A minibinder against Sulfurospirillum ribosomal RNA small subunit methyltransferase G

Target sequence: MASFTLPISFWEHADTFATLLLRYNQTHNISGAKTKEVVLKNVEDSIYPLQFLHVSEMKRAIDVGTGAGFPGLLLALALPHVHFSLFEPIAKKSAFLHLVKSTLCLKNVEVCTHRVEKVEGFEADLISSRAVTNTKMLINLCHNFITPKTTLLFYKGEMVEEEIQGLSHCKVYQKEKRYYLIMENVDVV

Starting binder, 67 residues: MSEREKFFEAFFREFLFQMLELIKERRRKKESNPEEIREMIKNFLKEFLKILAYFLEEEEEEEEEEQ

This is the structural model for those sequences.
Amino acid sequence: MASFTLPISFWEHADTFATLLLRYNQTHNISGAKTKEVVLKNVEDSIYPLQFLHVSEMKRAIDVGTGAGFPGLLLALALPHVHFSLFEPIAKKSAFLHLVKSTLCLKNVEVCTHRVEKVEGFEADLISSRAVTNTKMLINLCHNFITPKTTLLFYKGEMVEEEIQGLSHCKVYQKEKRYYLIMENVDVV
Amino acid sequence: MSEREKFFEAFFREFLFQMLELIKERRRKKESNPEEIREMIKNFLKEFLKILAYFLEEEEEEEEEEQ
Repeated sequence: MASFTLPISFWEHADTFATLLLRYNQTHNISGAKTKEVVLKNVEDSIYPLQFLHVSEMKRAIDVGTGAGFPGLLLALALPHVHFSLFEPIAKKSAFLHLVKSTLCLKNVEVCTHRVEKVEGFEADLISSRAVTNTKMLINLCHNFITPKTTLLFYKGEMVEEEIQGLSHCKVYQKEKRYYLIMENVDVV
Repeated sequence: MSEREKFFEAFFREFLFQMLELIKERRRKKESNPEEIREMIKNFLKEFLKILAYFLEEEEEEEEEEQ
């Protein structure tokens, strides 16, 4: 079984993204990342859990609360065969996502300036989020996109084990202080 | 000028600047024909119109919050 391999262009695109983010962040404070080193660490964090997923047959994904692009925009750069809808209701942040999409000519990205629970859904193969929202609330917010085949990928901190109490089909992977929660066969109430 | 208006003015200037720089880069490298450049411009303008729509929607919401 072939492992995931980053596109040749990934790091060039990530470098351009980082440059745009830092420039924009100086004026508009859309992210806490203040240096290129920190931005690139967040890029690495975004794509790190892809090694734990089977992504080759995925076609459609959403990212909830994308913010300045994490993780959804970076995942879209890594997975050009997957179409990502990036949900970011704050116009200042979604406008930045549009700038990056245009600058990098990304064909597999749609920026959605709407709350995810308020739009007509579709069957998503992957739902990603680094939002601080509690895990069970995130699942409920995404109900329009979850099917039995959907994989959830949530980027969490040390409280992840508390957040998933009572949930089934959870796998948690850790690198340093970051926890990557992967869930399958999620029941939506 | 409000902070919101300052943001969108600066953003629109940056957006157009990036489009022009990308066009210059493509023409210098001869990586694309004129039709490919036209399609790139079209895609930039489509995104521009979406951002403008967001700006108009947010302006209405901000007015309600000021009350």

The site was mostly helical. It included the target's Leu20, Arg23, Tyr24 and His28, a stretch from Ala91 to Thr103, and nearby loop residues such as Thr113. The binder met it with two helices, the first through Phe7, Phe11, Glu14, Phe15 and Gln18, and the second through Phe44, Glu47, Lys50, Ile51, Tyr54 and Glu58. All structures and effects on binding described here were computational predictions, not measurements. Each candidate was made from the best design so far, called the reference, and compared with it.

Phe7→Tyr in the binder's first helix was a predicted regression from the reference, at this point the starting design. Phe7 had rested against the target's His28 and Lys92. Tyrosine adds only a hydroxyl, which may have been hard to accommodate there, but the candidate could not be placed reliably on the target, so its contacts offered no explanation.

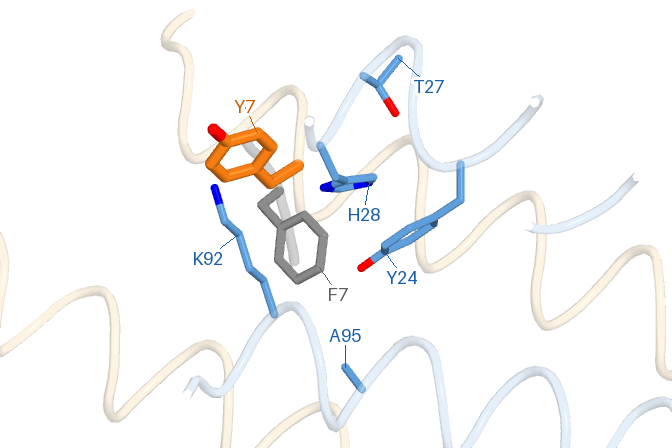
Phe7→Tyr near the target's Tyr24, His28 and Lys92, with the old side chain in gray, the new one in orange and target residues in blue. The close-ups each come from a single predicted structure, whose polar contacts are dashed; the description keeps to bonds found in a majority of the models.

The computed outcome for Phe7→Ala/Phe15→His was a large loss. Alanine removed the ring that had met the target's His28 and Lys92, while histidine put a polar ring where Phe15 had touched Leu99 and Ser102. No dependable complex emerged. Both substitutions gave up hydrophobic surface, and either could have been responsible.

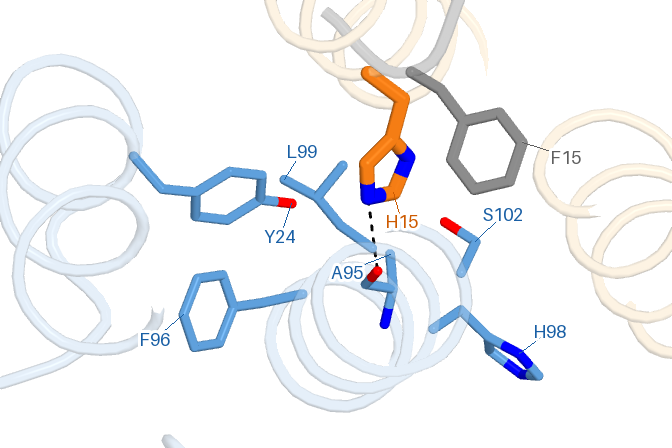
Phe15→His near the target's His98, Leu99 and Ser102.

Carrying Phe11→Tyr, the binder was about unchanged in predicted binding. Phe11 had sat among the target's Tyr24, Ala95, Phe96 and Leu99. Tyrosine kept the first two and hydrogen-bonded to the Ala95 backbone, but the binder shifted, and its Glu14 and Glu58 lost their packing against Tyr24 and Ala91, respectively. The new bond may have just offset the lost packing. Phe11 was kept.

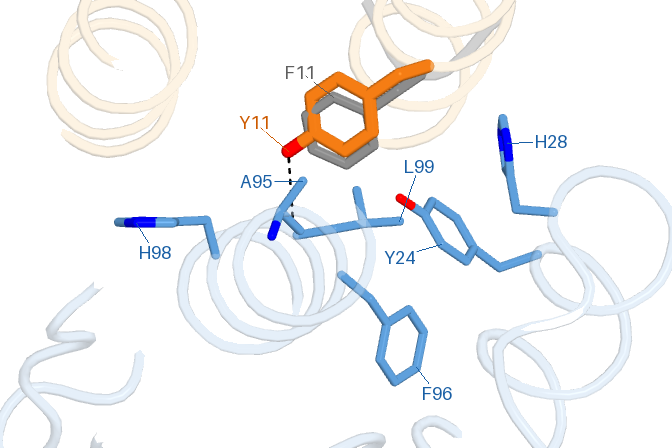
Phe11→Tyr among the target's Tyr24, Ala95, Phe96 and Leu99.

For modelled binding, Phe44→Ala in the second helix was detrimental. The phenyl ring had covered the target's Ser102 and Thr103, a surface that a methyl group would probably leave exposed. This remained an inference, because the candidate's position on the target was uncertain.

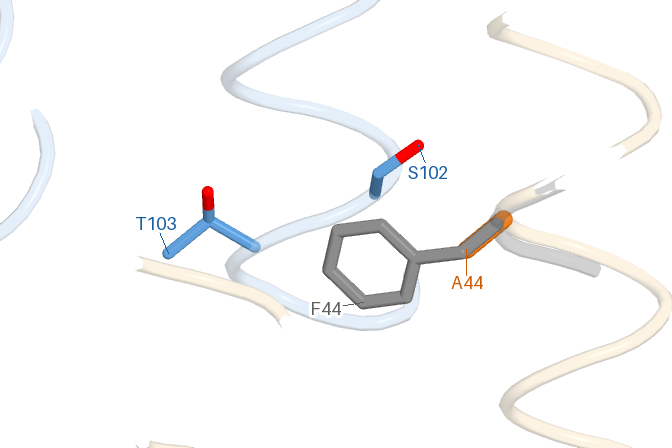
Phe44→Ala beside the target's Ser102 and Thr103.

Glu14→Leu was a predicted improvement on the reference. The glutamate had formed a salt bridge with the target's Arg23 and touched Tyr24. Leucine gave up the charge pair, but lay against both residues and also reached Leu99. An arginine has a hydrocarbon stem as well as a charged tip, and covering nonpolar surface here was apparently worth more than the salt bridge. This candidate became the reference.

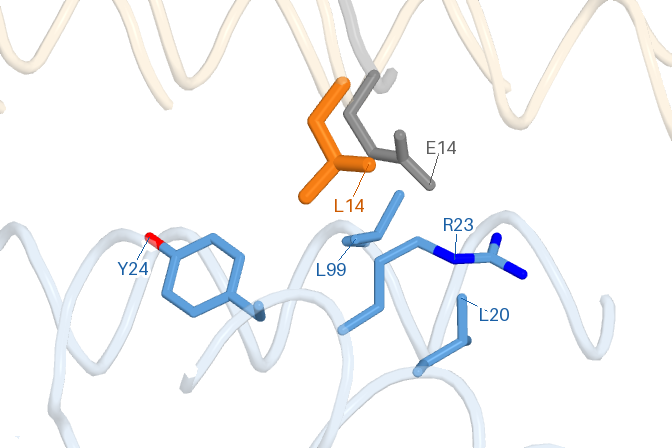
Glu14→Leu beside the target's Arg23, Tyr24 and Leu99.

The computed result for Phe44→Tyr was a loss. Tyrosine still lay against the target's Ser102, but a hydrogen bond to Thr103 replaced the packing against that residue. Elsewhere, the binder's Phe7 picked up Ala95. A hydroxyl must shed water to bond at an interface, so the new bond may not have repaid its cost.

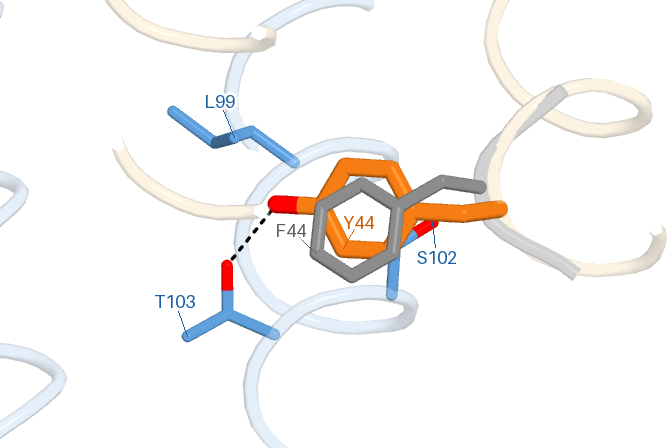
Phe44→Tyr near the target's Leu99, Ser102 and Thr103.

With Gln18→Leu/Glu47→Tyr, the binder was greatly impaired in predicted binding. Gln18 had hydrogen-bonded to the target's Arg23 while touching Leu20, Leu99 and Thr103. Glu47 had lain along His98 and Lys101, making a hydrogen bond to the first and a salt bridge to the second. Polar anchors on both helices were thus replaced together, and with no reliable complex to inspect, their effects could not be separated.

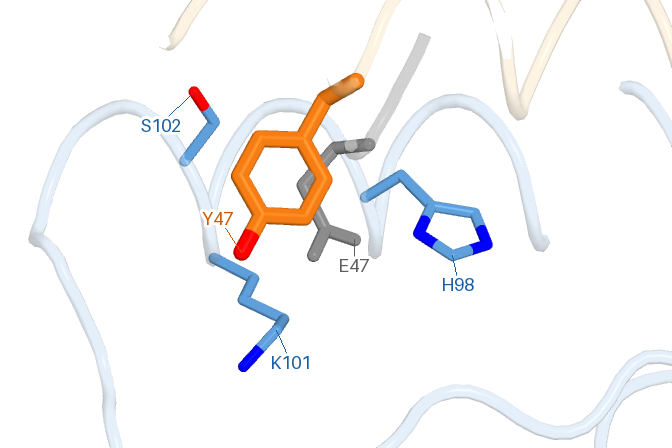
Glu47→Tyr near the target's His98, Lys101 and Ser102.

For modelled binding, Arg13→Lys/Tyr54→Ala was beneficial. Neither residue at binder position 13 made lasting contact with the target. Tyr54 had touched the target's His98 and Thr113 and hydrogen-bonded to the Val111 backbone, whereas alanine kept only Thr113. The contacts did not explain the gain. A smaller side chain may have let the second helix settle more comfortably, but neither substitution was tested alone. Both were carried forward.

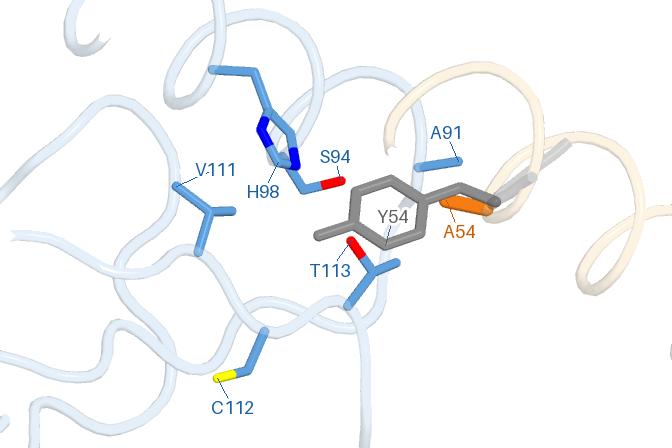
Tyr54→Ala near the target's His98, Val111 and Thr113.

Met40→Leu/Phe44→Tyr gave essentially no predicted change from the reference. Met40 had made no steady contact, and leucine only grazed the target's Cys105. This time Tyr44 hydrogen-bonded to Thr103 while still packing against both it and Ser102. The milder outcome for tyrosine could have reflected Leu40 or the changed reference. Neither substitution was adopted.

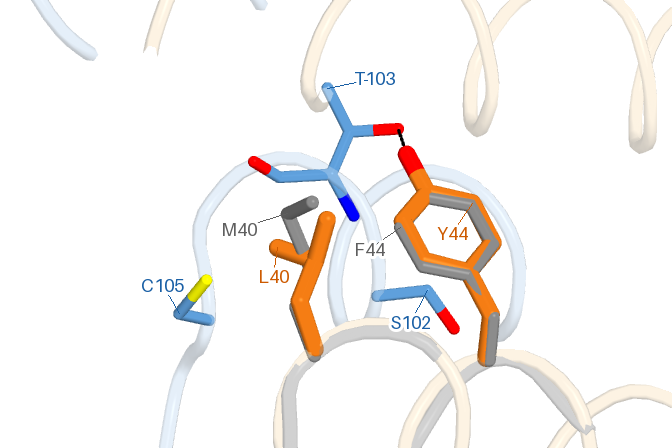
Met40→Leu/Phe44→Tyr near the target's Ser102, Thr103 and Cys105.

The computed outcome for Phe15→Met/Lys50→Glu was a large loss. Methionine still met the target's Leu99, and glutamate met His98 as the lysine had. However, the binder's Leu14 lost contact with Arg23, and its Phe44 with Thr103. A flexible methionine may have braced the two helices less well than a rigid ring, although this candidate alone could not exclude the charge reversal as the cause.

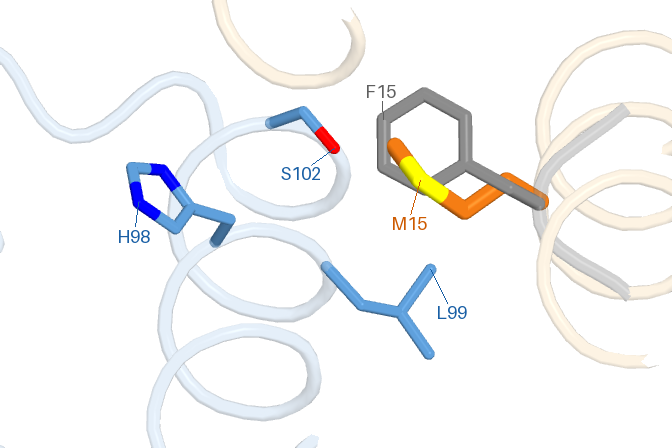
Phe15→Met near the target's His98, Leu99 and Ser102.

Carrying Lys50→Glu/Ile51→Ala, the binder was improved in predicted binding. Glu50 again touched the target's His98, and Ala51 kept the isoleucine's contacts with Ala95 and His98. The binder's Phe15 now reached His98 too, perhaps because less bulk at position 51 allowed a closer fit. Neither substitution could be credited alone, but Glu50 was evidently tolerable here, which pointed toward Met15 in the previous loss. The pair entered the reference.

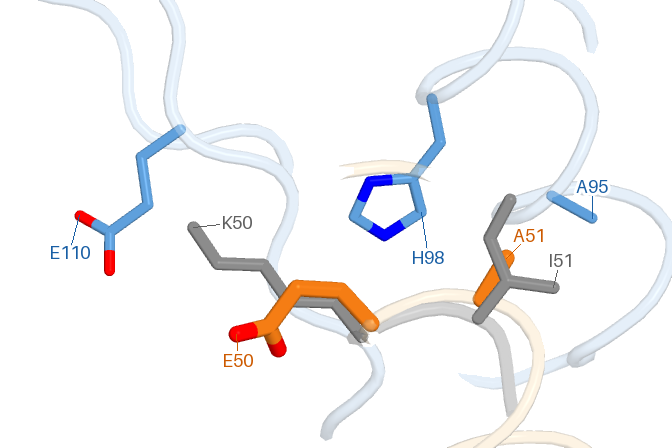
Lys50→Glu/Ile51→Ala near the target's Ala95, His98 and Glu110.

For modelled binding, Glu47→Gln/Ala53→Gln was about neutral. Gln47 gave up the salt bridge to the target's Lys101 but retained the hydrogen bond to His98 and the packing along His98, Lys101 and Ser102. Binder position 53 had no persistent contact in either form. Shape and hydrogen bonding at position 47 therefore seemed to matter more than charge in this setting. The reference stood.

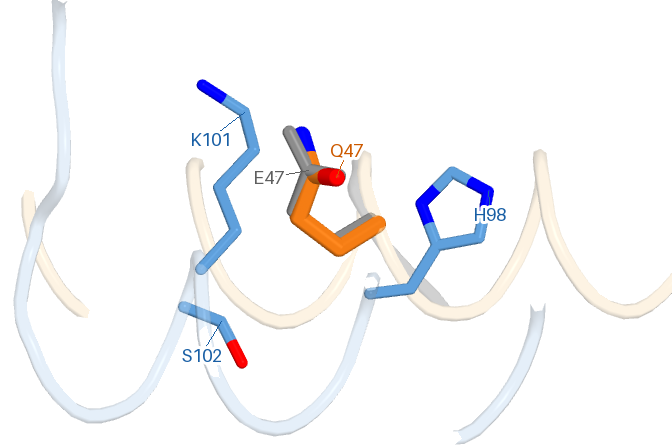
Glu47→Gln beside the target's His98, Lys101 and Ser102.

Ala10→Lys was predicted to perform much like the reference. Alanine had only brushed the target's His28, and lysine brushed both Thr27 and His28, while the binder's Phe15 lost its contact with His98. At the rim of the site, the longer side chain apparently found little to hold, and it was not kept.

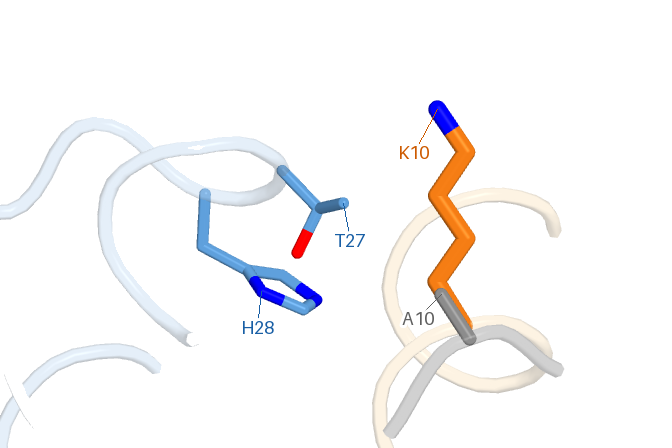
Ala10→Lys near the target's Thr27 and His28.

The computed result for Gln18→Val was a wash. Glutamine had touched the target's Leu20 and Leu99 and hydrogen-bonded to Arg23. The shorter valine met Leu99 and Thr103 instead, and the binder's Phe15 again lost His98. The bond to Arg23 thus appeared dispensable, at least with a compact nonpolar replacement. Gln18 stayed.

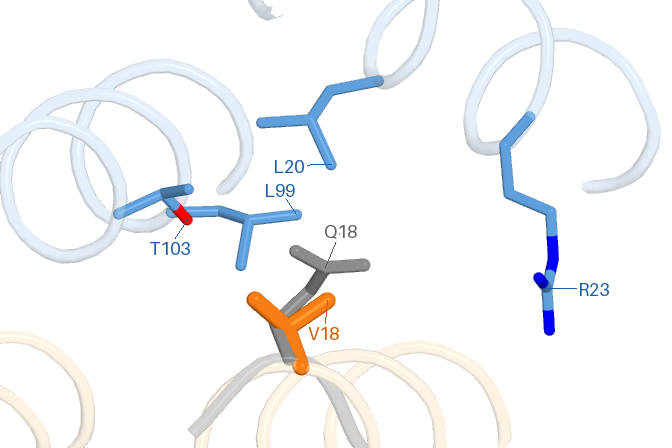
Gln18→Val among the target's Leu20, Arg23, Leu99 and Thr103.

With Leu22→Asn, the binder was improved in predicted binding. Leucine had made only glancing contact with the target's Thr103, whereas asparagine hydrogen-bonded to its backbone. Near the end of a helix, backbone groups often lack partners, and a short amide probably suited this edge better than a hydrophobic side chain with little to cover. This candidate became the reference.

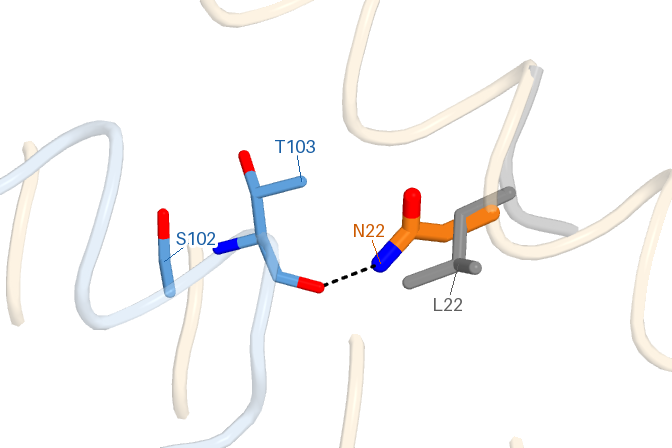
Leu22→Asn near the target's Ser102 and Thr103.

For modelled binding, Phe44→Tyr/Glu47→Gln was detrimental. Tyr44 kept its packing against the target's Ser102 and Thr103 and added a hydrogen bond to Thr103. Gln47 held on to His98 but lost the salt bridge to Lys101, and the binder's Phe7 lost contact with Tyr24. Each substitution had appeared in a neutral pair before, but tyrosine had also fared worse alone, making it a plausible though unproven contributor.

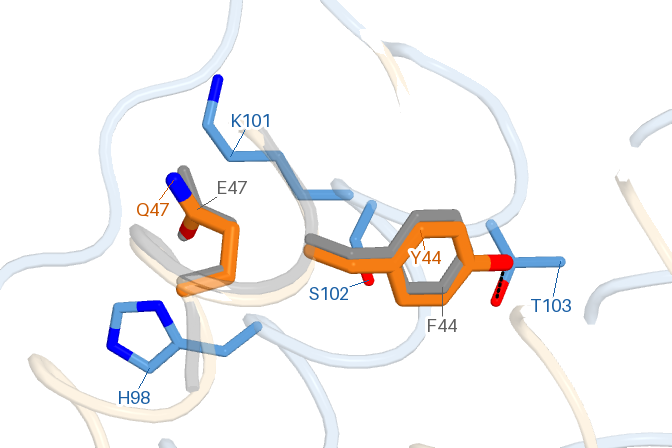
Phe44→Tyr/Glu47→Gln beside the target's His98, Lys101, Ser102 and Thr103.

Phe11→Trp/Gln18→Glu was a large predicted regression. Tryptophan kept the target's Tyr24 and Ala95 and hydrogen-bonded to the Ala95 backbone. Glutamate kept Leu20 and Leu99 and formed a salt bridge with Arg23, but lost Thr103, while the binder's Phe15 lost His98. Crowding by the larger ring or a charge next to two leucines could have outweighed the new polar bonds, and the two possibilities were not separated.

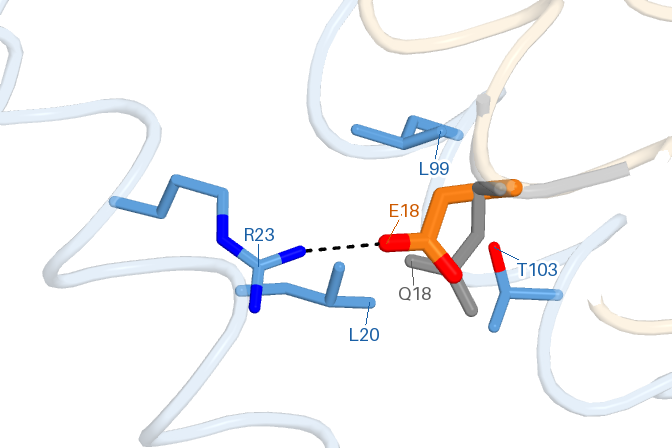
Gln18→Glu among the target's Leu20, Arg23, Leu99 and Thr103.

The computed outcome for Phe44→Leu was a large loss. Leucine retained the target's Ser102 but not Thr103, and the binder's Gln18 lost Thr103 as well. Hydrophobicity alone did not seem sufficient here. Taken with the alanine and tyrosine results, this suggested that the surface was best covered by a broad, flat ring without a polar tip.

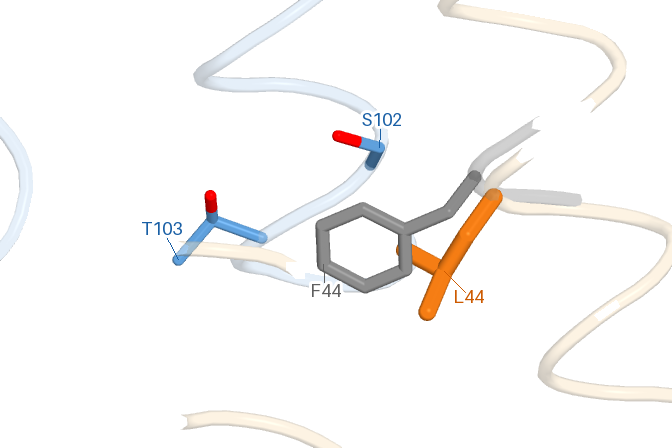
Phe44→Leu beside the target's Ser102 and Thr103.

The best design overall was the reference established by Leu22→Asn. It carried Arg13→Lys/Glu14→Leu/Leu22→Asn/Lys50→Glu/Ile51→Ala/Tyr54→Ala, had a confidently modelled interface, and was predicted to bind far better than the starting design.

Final binder: MSEREKFFEAFFKLFLFQMLENIKERRRKKESNPEEIREMIKNFLKEFLEALAAFLEEEEEEEEEEQ

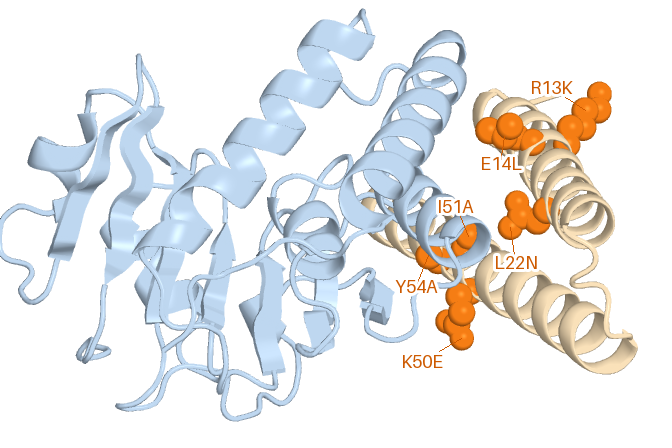
The whole final complex, with the target in pale blue, the binder in pale orange and the side chains that differ from the start as orange spheres.

Overall, the predictions favored a first helix that laid nonpolar side chains across the target's Tyr24, Ala95 and Leu99. That meant phenylalanine at binder positions 7, 11 and 15, though tyrosine was tolerated at 11 and the evidence for 15 came only from paired substitutions. Leucine suited position 14 better than a glutamate paired with Arg23. Position 18 accepted glutamine or valine, and position 22 preferred asparagine, which bonded to the Thr103 backbone.

On the second helix, the predictions favored phenylalanine at binder position 44, over the target's Ser102 and Thr103, and a residue at 47 able to hydrogen-bond to His98, with glutamate the one retained. Alanines at 51 and 54, facing Ala95, His98 and Thr113, each arrived in a successful pair. In the final model, the binder's Phe55 and Glu58 also held the target's Ala91.

The changes to avoid, on these predictions, were shrinking Phe44, adding a hydroxyl to Phe7 or Phe44, and replacing Phe15 or both Gln18 and Glu47. Extra polar bonds did not reliably help. The clearest benefit came at the edge of the site, where there was little packing to give up.